Side-chain swaps in a minibinder against a HEPN domain protein

The target is a HEPN domain protein from Eubacteriales.

Target sequence: MTYLDFAENDYKYFMHSYESGYVANNMAANAQNTAEKYLKHLIDQYDHDEQRLDLRTRTLRTHNLSQLMNYLSNEMGMEIPLRVKRDINALNNYYFNARYPGDNSFFVSKDDIEICKEGLDSCRELVLSVDKEMRTKNKEKELISENIPIVEDEEWDI

Starting binder sequence: SLSPIELFDESERIMDEGQRTFQELHNPDPARAAELFGPLIAEAERLGLDTGALRFTERRLERAAAAQ

A model of the two together, with the target as the first chain:
């Protein structure tokens, strides 16, 4: 099982709750955690650089979506459109409230859930697109080792 | 300048401090929220780190205080 398998499983639960019209703090936490798994999938599956092992191990333990995107961009050379980065970072807004209740905790509104849904969908679309591209790239490498002609699509520097 | 690991560790420290501040703050007013989160936001900005969660949380605390 991969991070993507878990993320897709959690996404189905979030979307069921969302389509039912449910509004709850747990949905914001679940959206943020689900996006975390989507981003970690790309790191775990496609970063094999041994010189980055220490940083990668630390990064795979974070709950901070901004740090996950920083790793993908700065270490793995992935281009993340500014709009997508903004949408995913908006999920990070619930970082503090989603962890533990306290005197300053708030209940999420319907608008908060719409922000979470948009951020989660943007994250999912990005990760599925990149995952498909990388699977295609790996298949092309396999065909080269077998001397079969290849048509390459867009790539990122990994 | 900081290495990638050092920058990662500083980001985690700032967020852990923000979490602790959020959980321990009682009956905030806007000035108290700004006093506690302002330095964290400034430090994150200096390091080139995202400040969205810190700024969002500060604004929510300021709105809660103003509503009292």
């Amino acid at each position: 099982m991969t991070y993507l398998d878990f993320a897709e499983n959690d996404y189905k639960y979030f979307m069921h709750s969302y389509e039912s019209g449910y509004v709850a703090n747990n949905m914001a936490a679940n959206a943020q955690n689900t996006a975390e798994k989507y981003l970690k999938h790309l790191i775990d599956q496609y970063d094999h650089d041994e010189q980055r092992l220490d940083l990668r191990t630390r990064t795979l333990r974070t709950h901070n979506l901004s740090q996950l995107m920083n790793y993908l961009s700065n270490e793995m050379g992935m281009e993340i459109p500014l709009r997508v980065k903004r949408d995913i970072n908006a999920l990070n807004n619930y970082y503090f409230n989603a962890r533990y209740p306290g005197d300053n905790s708030f209940f999420v509104s319907k608008d908060d859930i719409e922000i979470c849904k948009e951020g989660l969908d943007s994250c999912r679309e990005l990760v599925l697109s990149v995952d498909k591209e990388m699977r295609t790239k790996n298949k092309e490498k396999e065909l080269i080792s077998e001397n079969i002609p290849i048509v390459e699509d867009e790539e990122w520097d990994i | 300048s900081l290495s990638p690991i050092e920058l990662f560790d500083e980001s985690e420290r700032i967020m852990d401090e923000g979490q602790r501040t959020f959980q321990e703050l009682h009956n905030p007013d806007p000035a108290r929220a700004a006093e506690l989160f302002g330095p964290l936001i400034a430090e994150a900005e200096r390091l080139g780190l995202d400040t969205g969660a810190l700024r969002f949380t500060e604004r929510r605390l300021e709105r809660a205080a103003a509503a009292q």

All structures and effects on binding described here came from computation, and none was measured in an experiment.

The first step applied Q19F/L25H to the starting binder, which served as the reference. Binder Gln19 had lain against target Phe96 and hydrogen-bonded to its backbone, while Leu25 had made a backbone hydrogen bond to target Asn104. The variant was predicted to bind worse and was dropped. Phe19 still met Phe96 but could not supply the hydrogen bond, and His25 only grazed target Asp103. Binder Gln23 also left target Tyr100. Either swap could have been responsible.

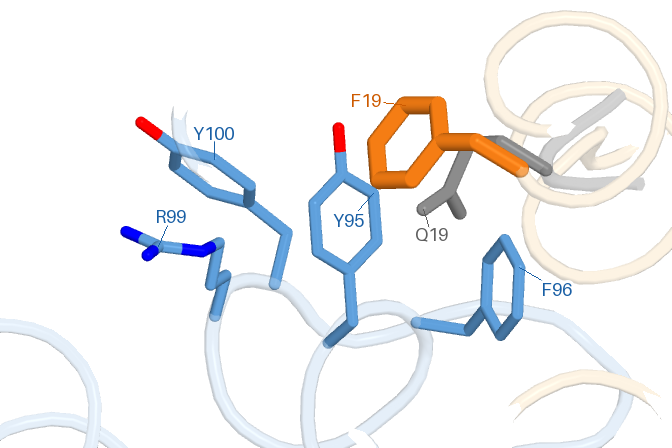
Q19F near target Tyr95, Phe96, Arg99 and Tyr100, with the old side chain in gray, the new one in orange and target residues in blue. Throughout, dashed lines are the polar contacts of just the one model drawn; the discussion ignores those that don't recur across predictions.

Next came M15Y/H26P. Binder Met15 had rested on target Tyr95 and Phe96, and His26 had hydrogen-bonded to target Asp103. The pair was predicted to bind more weakly and was not kept. Tyr15 lay against target Asn64 instead of the aromatic rings, and Pro26 made no lasting contact. A rigid tyrosine may have fitted less well than a flexible methionine, although the lost bond to Asp103 could also have mattered.

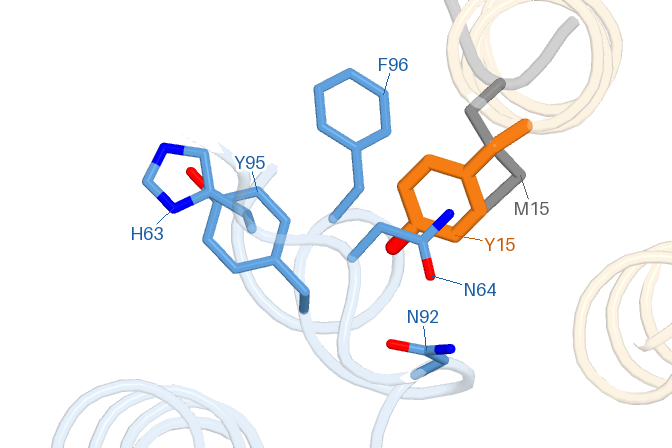
M15Y with target Asn64, Tyr95 and Phe96.

In I5H/F56D, the outgoing binder Ile5 had touched target Asp54, Leu55 and Arg58, and Phe56 had touched target Asn93, Tyr94 and Phe106. The swaps were predicted to be severely damaging and were discarded. The binder could no longer be placed reliably on the target. Putting polar or charged groups in place of hydrophobic ones plausibly weakened both patches.

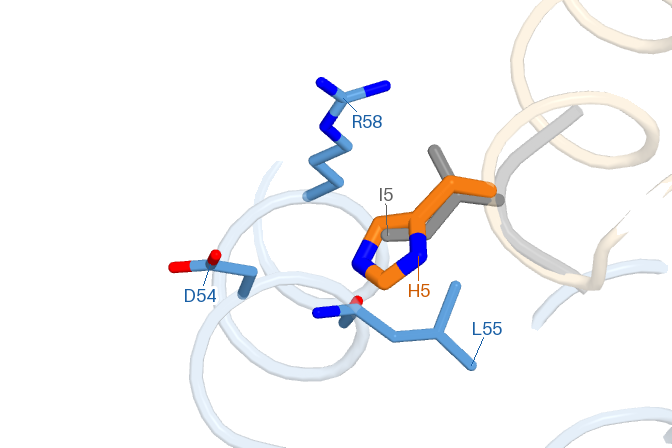
I5H beside target Asp54, Leu55 and Arg58.

L49F changed a binder loop leucine that only brushed target Gln67. It was predicted to be tolerated, with no clear gain, so the reference stood. Phe49 was just as distant a neighbour, and binder Asp50 shifted from target Ser66 to Asn89. The position probably lay too far out for a larger side chain to help.

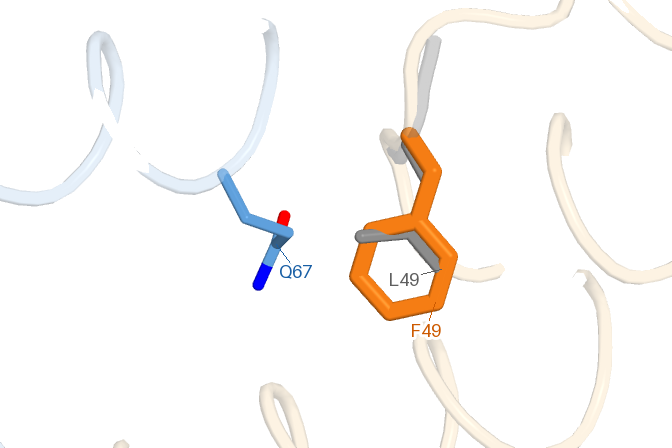
L49F and target Gln67.

The next step was M15G/L25F, at the binder methionine lying on target Tyr95 and Phe96 and the leucine whose backbone bonded to target Asn104. This design was predicted to bind far worse and was set aside. Gly15 hardly reached Phe96, Phe25 found no stable partner, and binder Phe22 moved from target Phe96 and Asn104 to Phe106. Glycine removes a side chain and tends to destabilize helices, making it a plausible but unproven cause.

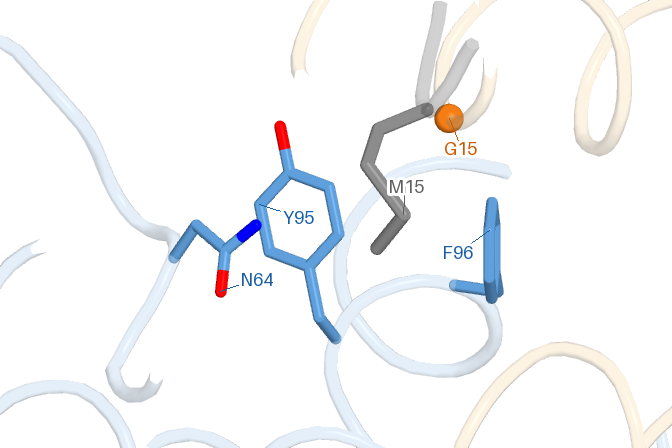
M15G near target Asn64, Tyr95 and Phe96.

L54Y replaced a leucine in the binder's third helix that sat against target Phe96. The swap was predicted to be damaging and was left behind. Tyr54 kept that contact, and new hydrogen bonds even appeared elsewhere, including one from binder Ser11 to target Gln67. The contacts did not explain the loss, though a bulkier, more polar side chain may have fitted this spot poorly.

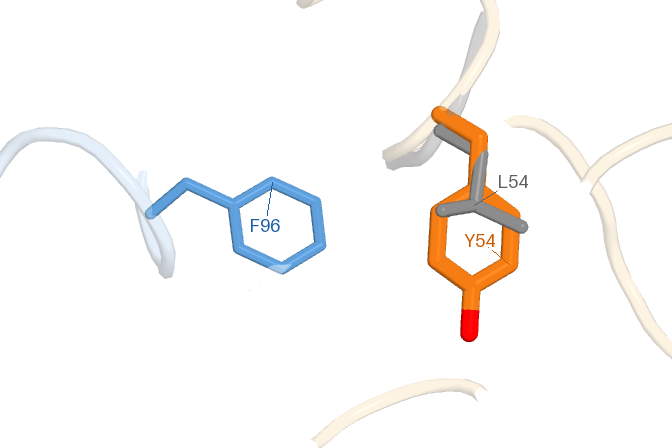
L54Y next to target Phe96.

E12I/L61D followed. Binder Glu12 had hydrogen-bonded to target Thr62, and Leu61 had leaned on target Asn104. The variant was predicted to bind much more weakly and was rejected. No dependable model of the complex emerged. Isoleucine cannot make a side-chain hydrogen bond, and aspartate brought a negative charge to a hydrophobic position near the target's acidic Asp103, so both swaps had possible costs.

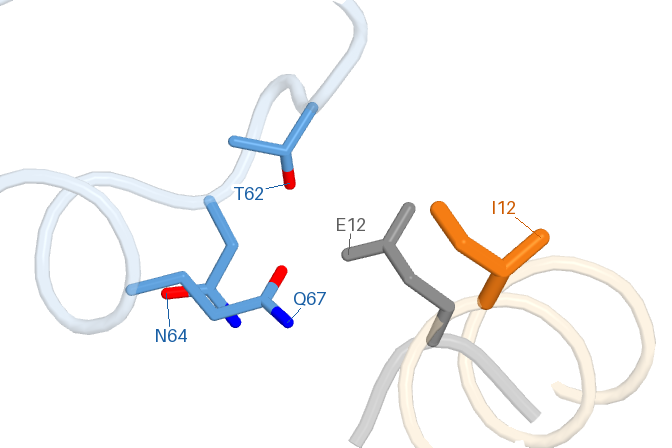
E12I with target Thr62, Asn64 and Gln67.

E35R reversed the charge of a residue in the binder's second helix that had no persistent contact with the target. The design was predicted to bind better and became the reference. Arg35 also stayed clear of the target. Elsewhere, binder Ser11 gained a hydrogen bond to target Gln67, Phe22 reached target Ser105, and His26 now held target Asp103 through a backbone hydrogen bond, while Leu25 lost its bond to target Asn104. The effect was presumably indirect, perhaps through overall charge or helix packing.

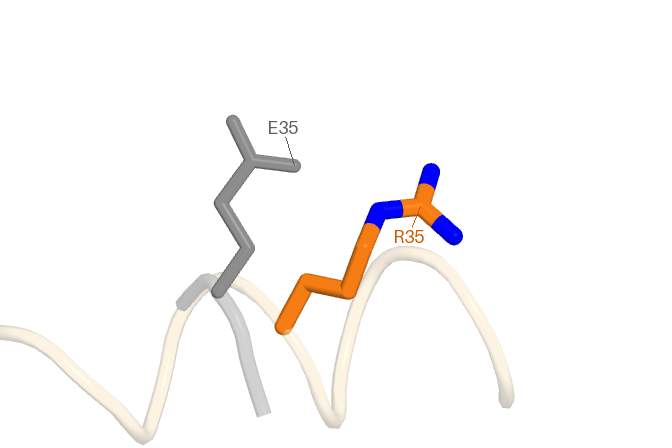
E35R, with no target residue close enough to be drawn.

On this new background, T57V altered a binder threonine that touched target Phe96. The valine version was predicted to bind more weakly and was not adopted. Val57 met the same ring, so the contacts offered no explanation. The two side chains are similar in shape, which suggests that the threonine hydroxyl had some use.

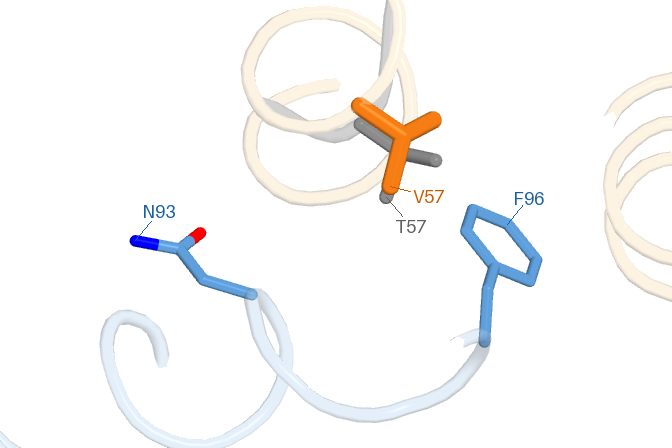
T57V near target Asn93 and Phe96.

M15Q/D29N involved binder Met15, still on target Tyr95 and Phe96, and the loop residue Asp29, which made a backbone hydrogen bond to target Asn104. The combination was predicted to be highly damaging and was abandoned. Gln15 retained both aromatic neighbours and added a hydrogen bond to target Asn64, but Asn29 lost its hold, and binder Phe37 and Thr57 came away from Phe96. A polar amide may have disturbed the hydrophobic cluster around that ring, though the loop swap could have shared the blame.

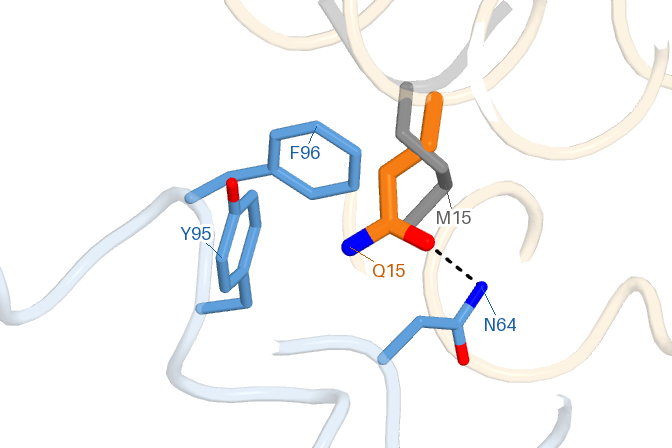
M15Q among target Asn64, Tyr95 and Phe96.

L25R changed binder Leu25, which in this reference lay against target Gly102. The variant was predicted to bind about as well as before and was not carried forward. Arg25 only skimmed target Asp103, forming no salt bridge. This position at the end of the first helix seemed to contribute little through its side chain.

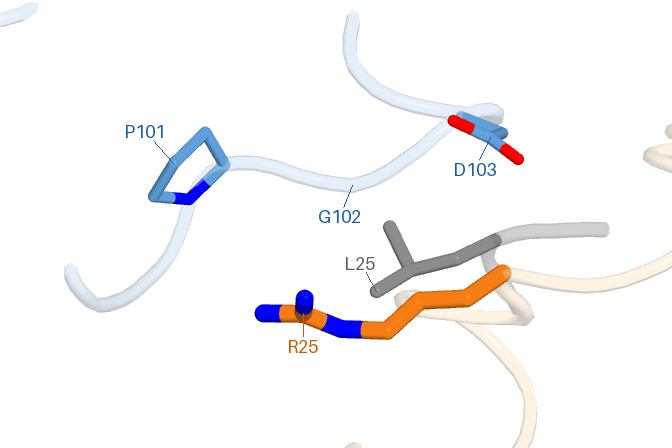
L25R beside target Pro101, Gly102 and Asp103.

Then came I5W/F56L. Binder Ile5 had been in contact with target Leu55 and Arg58, and Phe56 with target Asn93, Tyr94 and Phe106. The design was predicted to bind far more weakly, and the reference stayed. The modelling gave no trustworthy arrangement of the chains. Both newcomers were hydrophobic, so size or shape probably mattered at one or both positions.

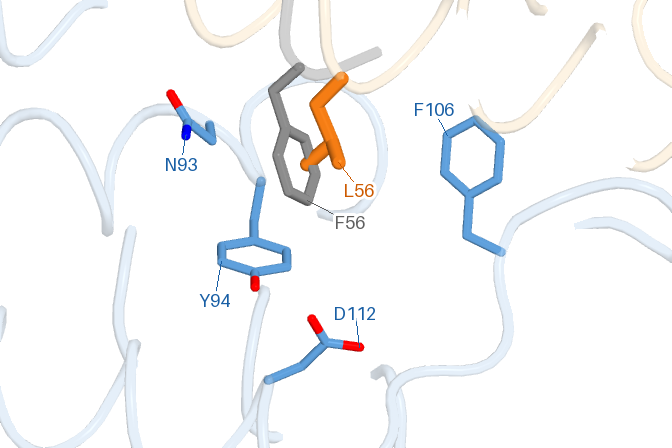
F56L with target Asn93, Tyr94, Phe106 and Asp112.

F8L/F37N exchanged two binder phenylalanines. Phe8 had nestled among target Leu55, Arg58, Thr59, Thr62 and Gln67, while Phe37 had met target Phe96. The pair was predicted to bind much worse and was discarded. Where the binder would sit became uncertain. Leucine may have underfilled the Phe8 site, and asparagine may have loosened the binder's own core as well as the cluster around Phe96.

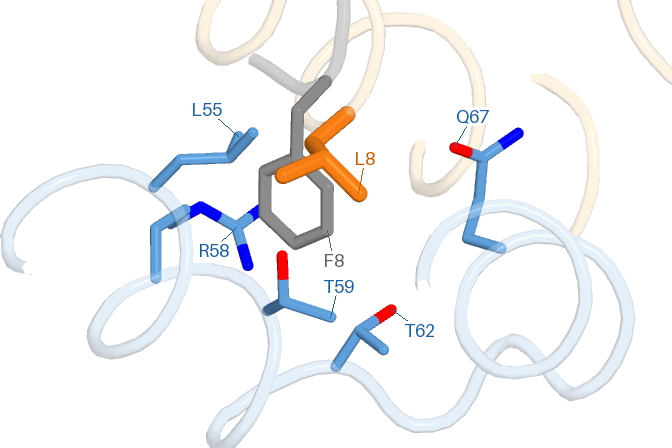
F8L among target Leu55, Arg58, Thr59, Thr62 and Gln67.

In E24K/L25T, binder Glu24 had shared a backbone-to-backbone hydrogen bond with target Asp103, and Leu25 had touched target Gly102. These swaps were predicted to be tolerated without improving matters, and neither was kept. Lys24 preserved the bond, and Thr25 made its own backbone hydrogen bond to Asp103. Contacts through the main chain depend little on side-chain identity, which could explain why even a charge reversal had so little effect.

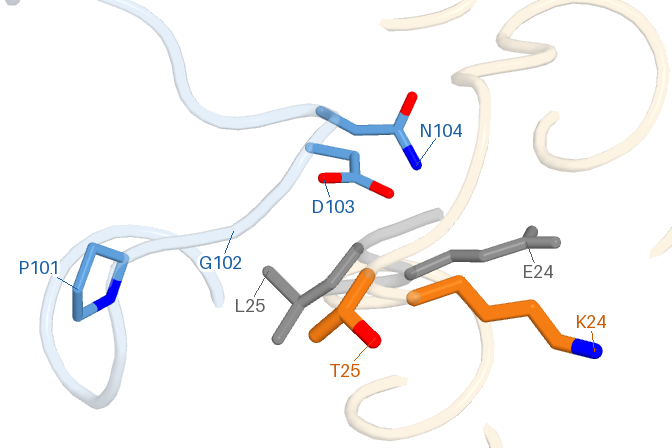
E24K/L25T along target Pro101, Gly102, Asp103 and Asn104.

F8E/P30H changed binder Phe8, with its broad contact from target Leu55 to Gln67, and Pro30, which scarcely reached target Asn104. The variant was predicted to bind far worse and was dropped. Glu8 formed a salt bridge with target Arg58 and a hydrogen bond with Gln67, and His30 settled against Asn104. However, position 8 lost target Leu55, Thr59 and Thr62, and the hydrogen bonds from binder Ser11 to Gln67 and Glu12 to Thr62 disappeared. The new polar links probably could not replace a well-seated ring, though the proline swap was not tested separately.

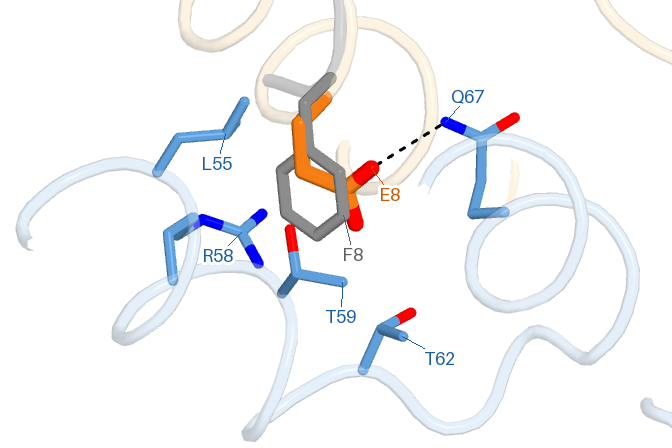
F8E with target Leu55, Arg58, Thr59, Thr62 and Gln67.

A53L enlarged a binder alanine that lay just within reach of target Asn92, Asn93, Tyr95 and Phe96. The larger residue was predicted to be damaging and was not retained. Leu53 pressed against Asn93, Tyr95 and Phe96 and made a backbone hydrogen bond to Asn93. Meanwhile, binder Ser11, Phe22 and His26 lost their links to target Gln67, Ser105 and Asp103, respectively. The added bulk may have nudged the binder out of its seat.

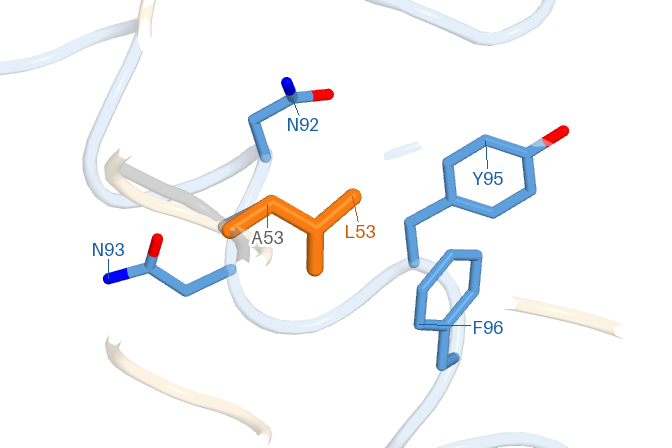
A53L facing target Asn92, Asn93, Tyr95 and Phe96.

Q19M/E58R replaced binder Gln19, which touched target Phe96 and bonded to its backbone, and Glu58, which had no regular partner on the target. This design was predicted to bind more tightly and became the reference, with E35R still in place. Met19 gave up the hydrogen bond but spread across target Tyr95, Phe96 and Arg99, while Arg58 of the binder stayed out of contact. Binder Leu61 gained target Phe106, and Phe22 left target Asn97 and Asn104. Flexible methionine may have followed this surface better than the phenylalanine tried earlier, but the charge reversal could also have produced the gain.

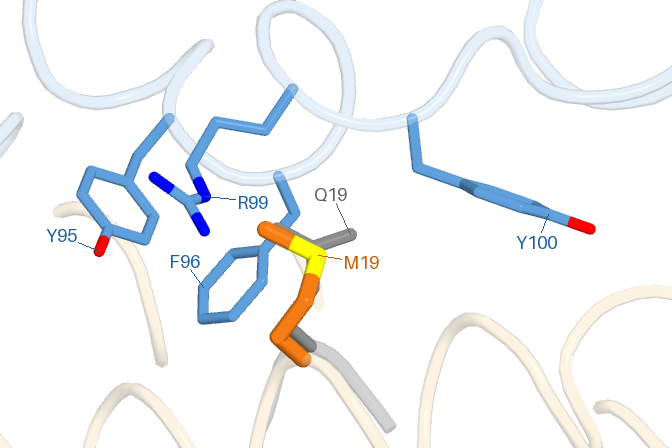
Q19M near target Tyr95, Phe96, Arg99 and Tyr100.

F8N/F56H altered binder Phe8, still among target Leu55, Arg58, Thr59, Thr62 and Gln67, and Phe56, now against target Asn93 and Tyr94. The result was predicted to bind much more weakly and was rejected. Asn8 made only faint contact, His56 kept Asn93 alone, and binder Ser11 lost its hydrogen bond to Gln67. Smaller, more polar side chains probably left both surfaces poorly covered.

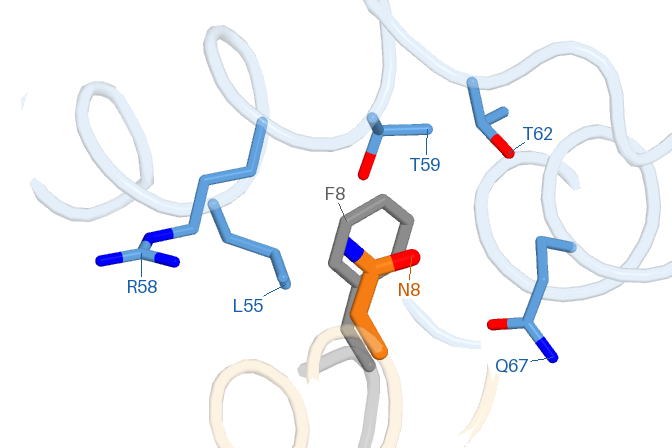
F8N with target Leu55, Arg58, Thr59, Thr62 and Gln67.

The best design overall carried Q19M/E35R/E58R. It was predicted to bind better than the starting binder, and its interface was modelled with confidence.

Final binder sequence: SLSPIELFDESERIMDEGMRTFQELHNPDPARAARLFGPLIAEAERLGLDTGALRFTRRRLERAAAAQ

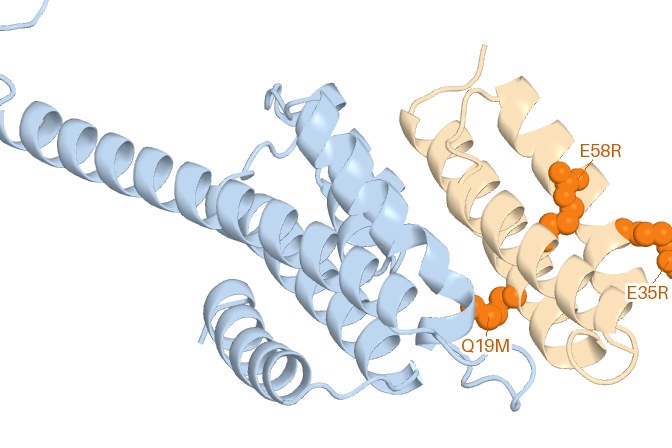
The final complex, with the target in pale blue, the binder in pale orange and the side chains that differ from the start as orange spheres.

For this target, the predictions favor a hydrophobic cluster around its Phe96, supplied by binder Met15, Met19, Phe22, Phe37, Leu54 and Thr57. They favor flexible methionines at positions 15 and 19, a small residue at 53, leucine over tyrosine at 54 and threonine over valine at 57. They also favor keeping binder Phe8 in the site between target Leu55 and Gln67, with Ile5 beside it, and Phe56 against target Asn93 and Tyr94. The evidence for positions 5, 8, 15, 19, 22, 37 and 56 is less direct, since none was changed alone.

Around these patches, the favored design keeps salt bridges from binder Asp9 to target Arg58 and Arg60 to target Asp112, and hydrogen bonds from Ser11 to target Gln67 and Glu12 to target Thr62. Binder positions 24, 25 and 49 appear permissive, and arginine in place of glutamate is favored away from the interface at 35, and possibly at 58. The predictions argue against shrinking the binder's phenylalanines or making them polar, and against adding bulk at 53 or 54, even when doing so creates new contacts.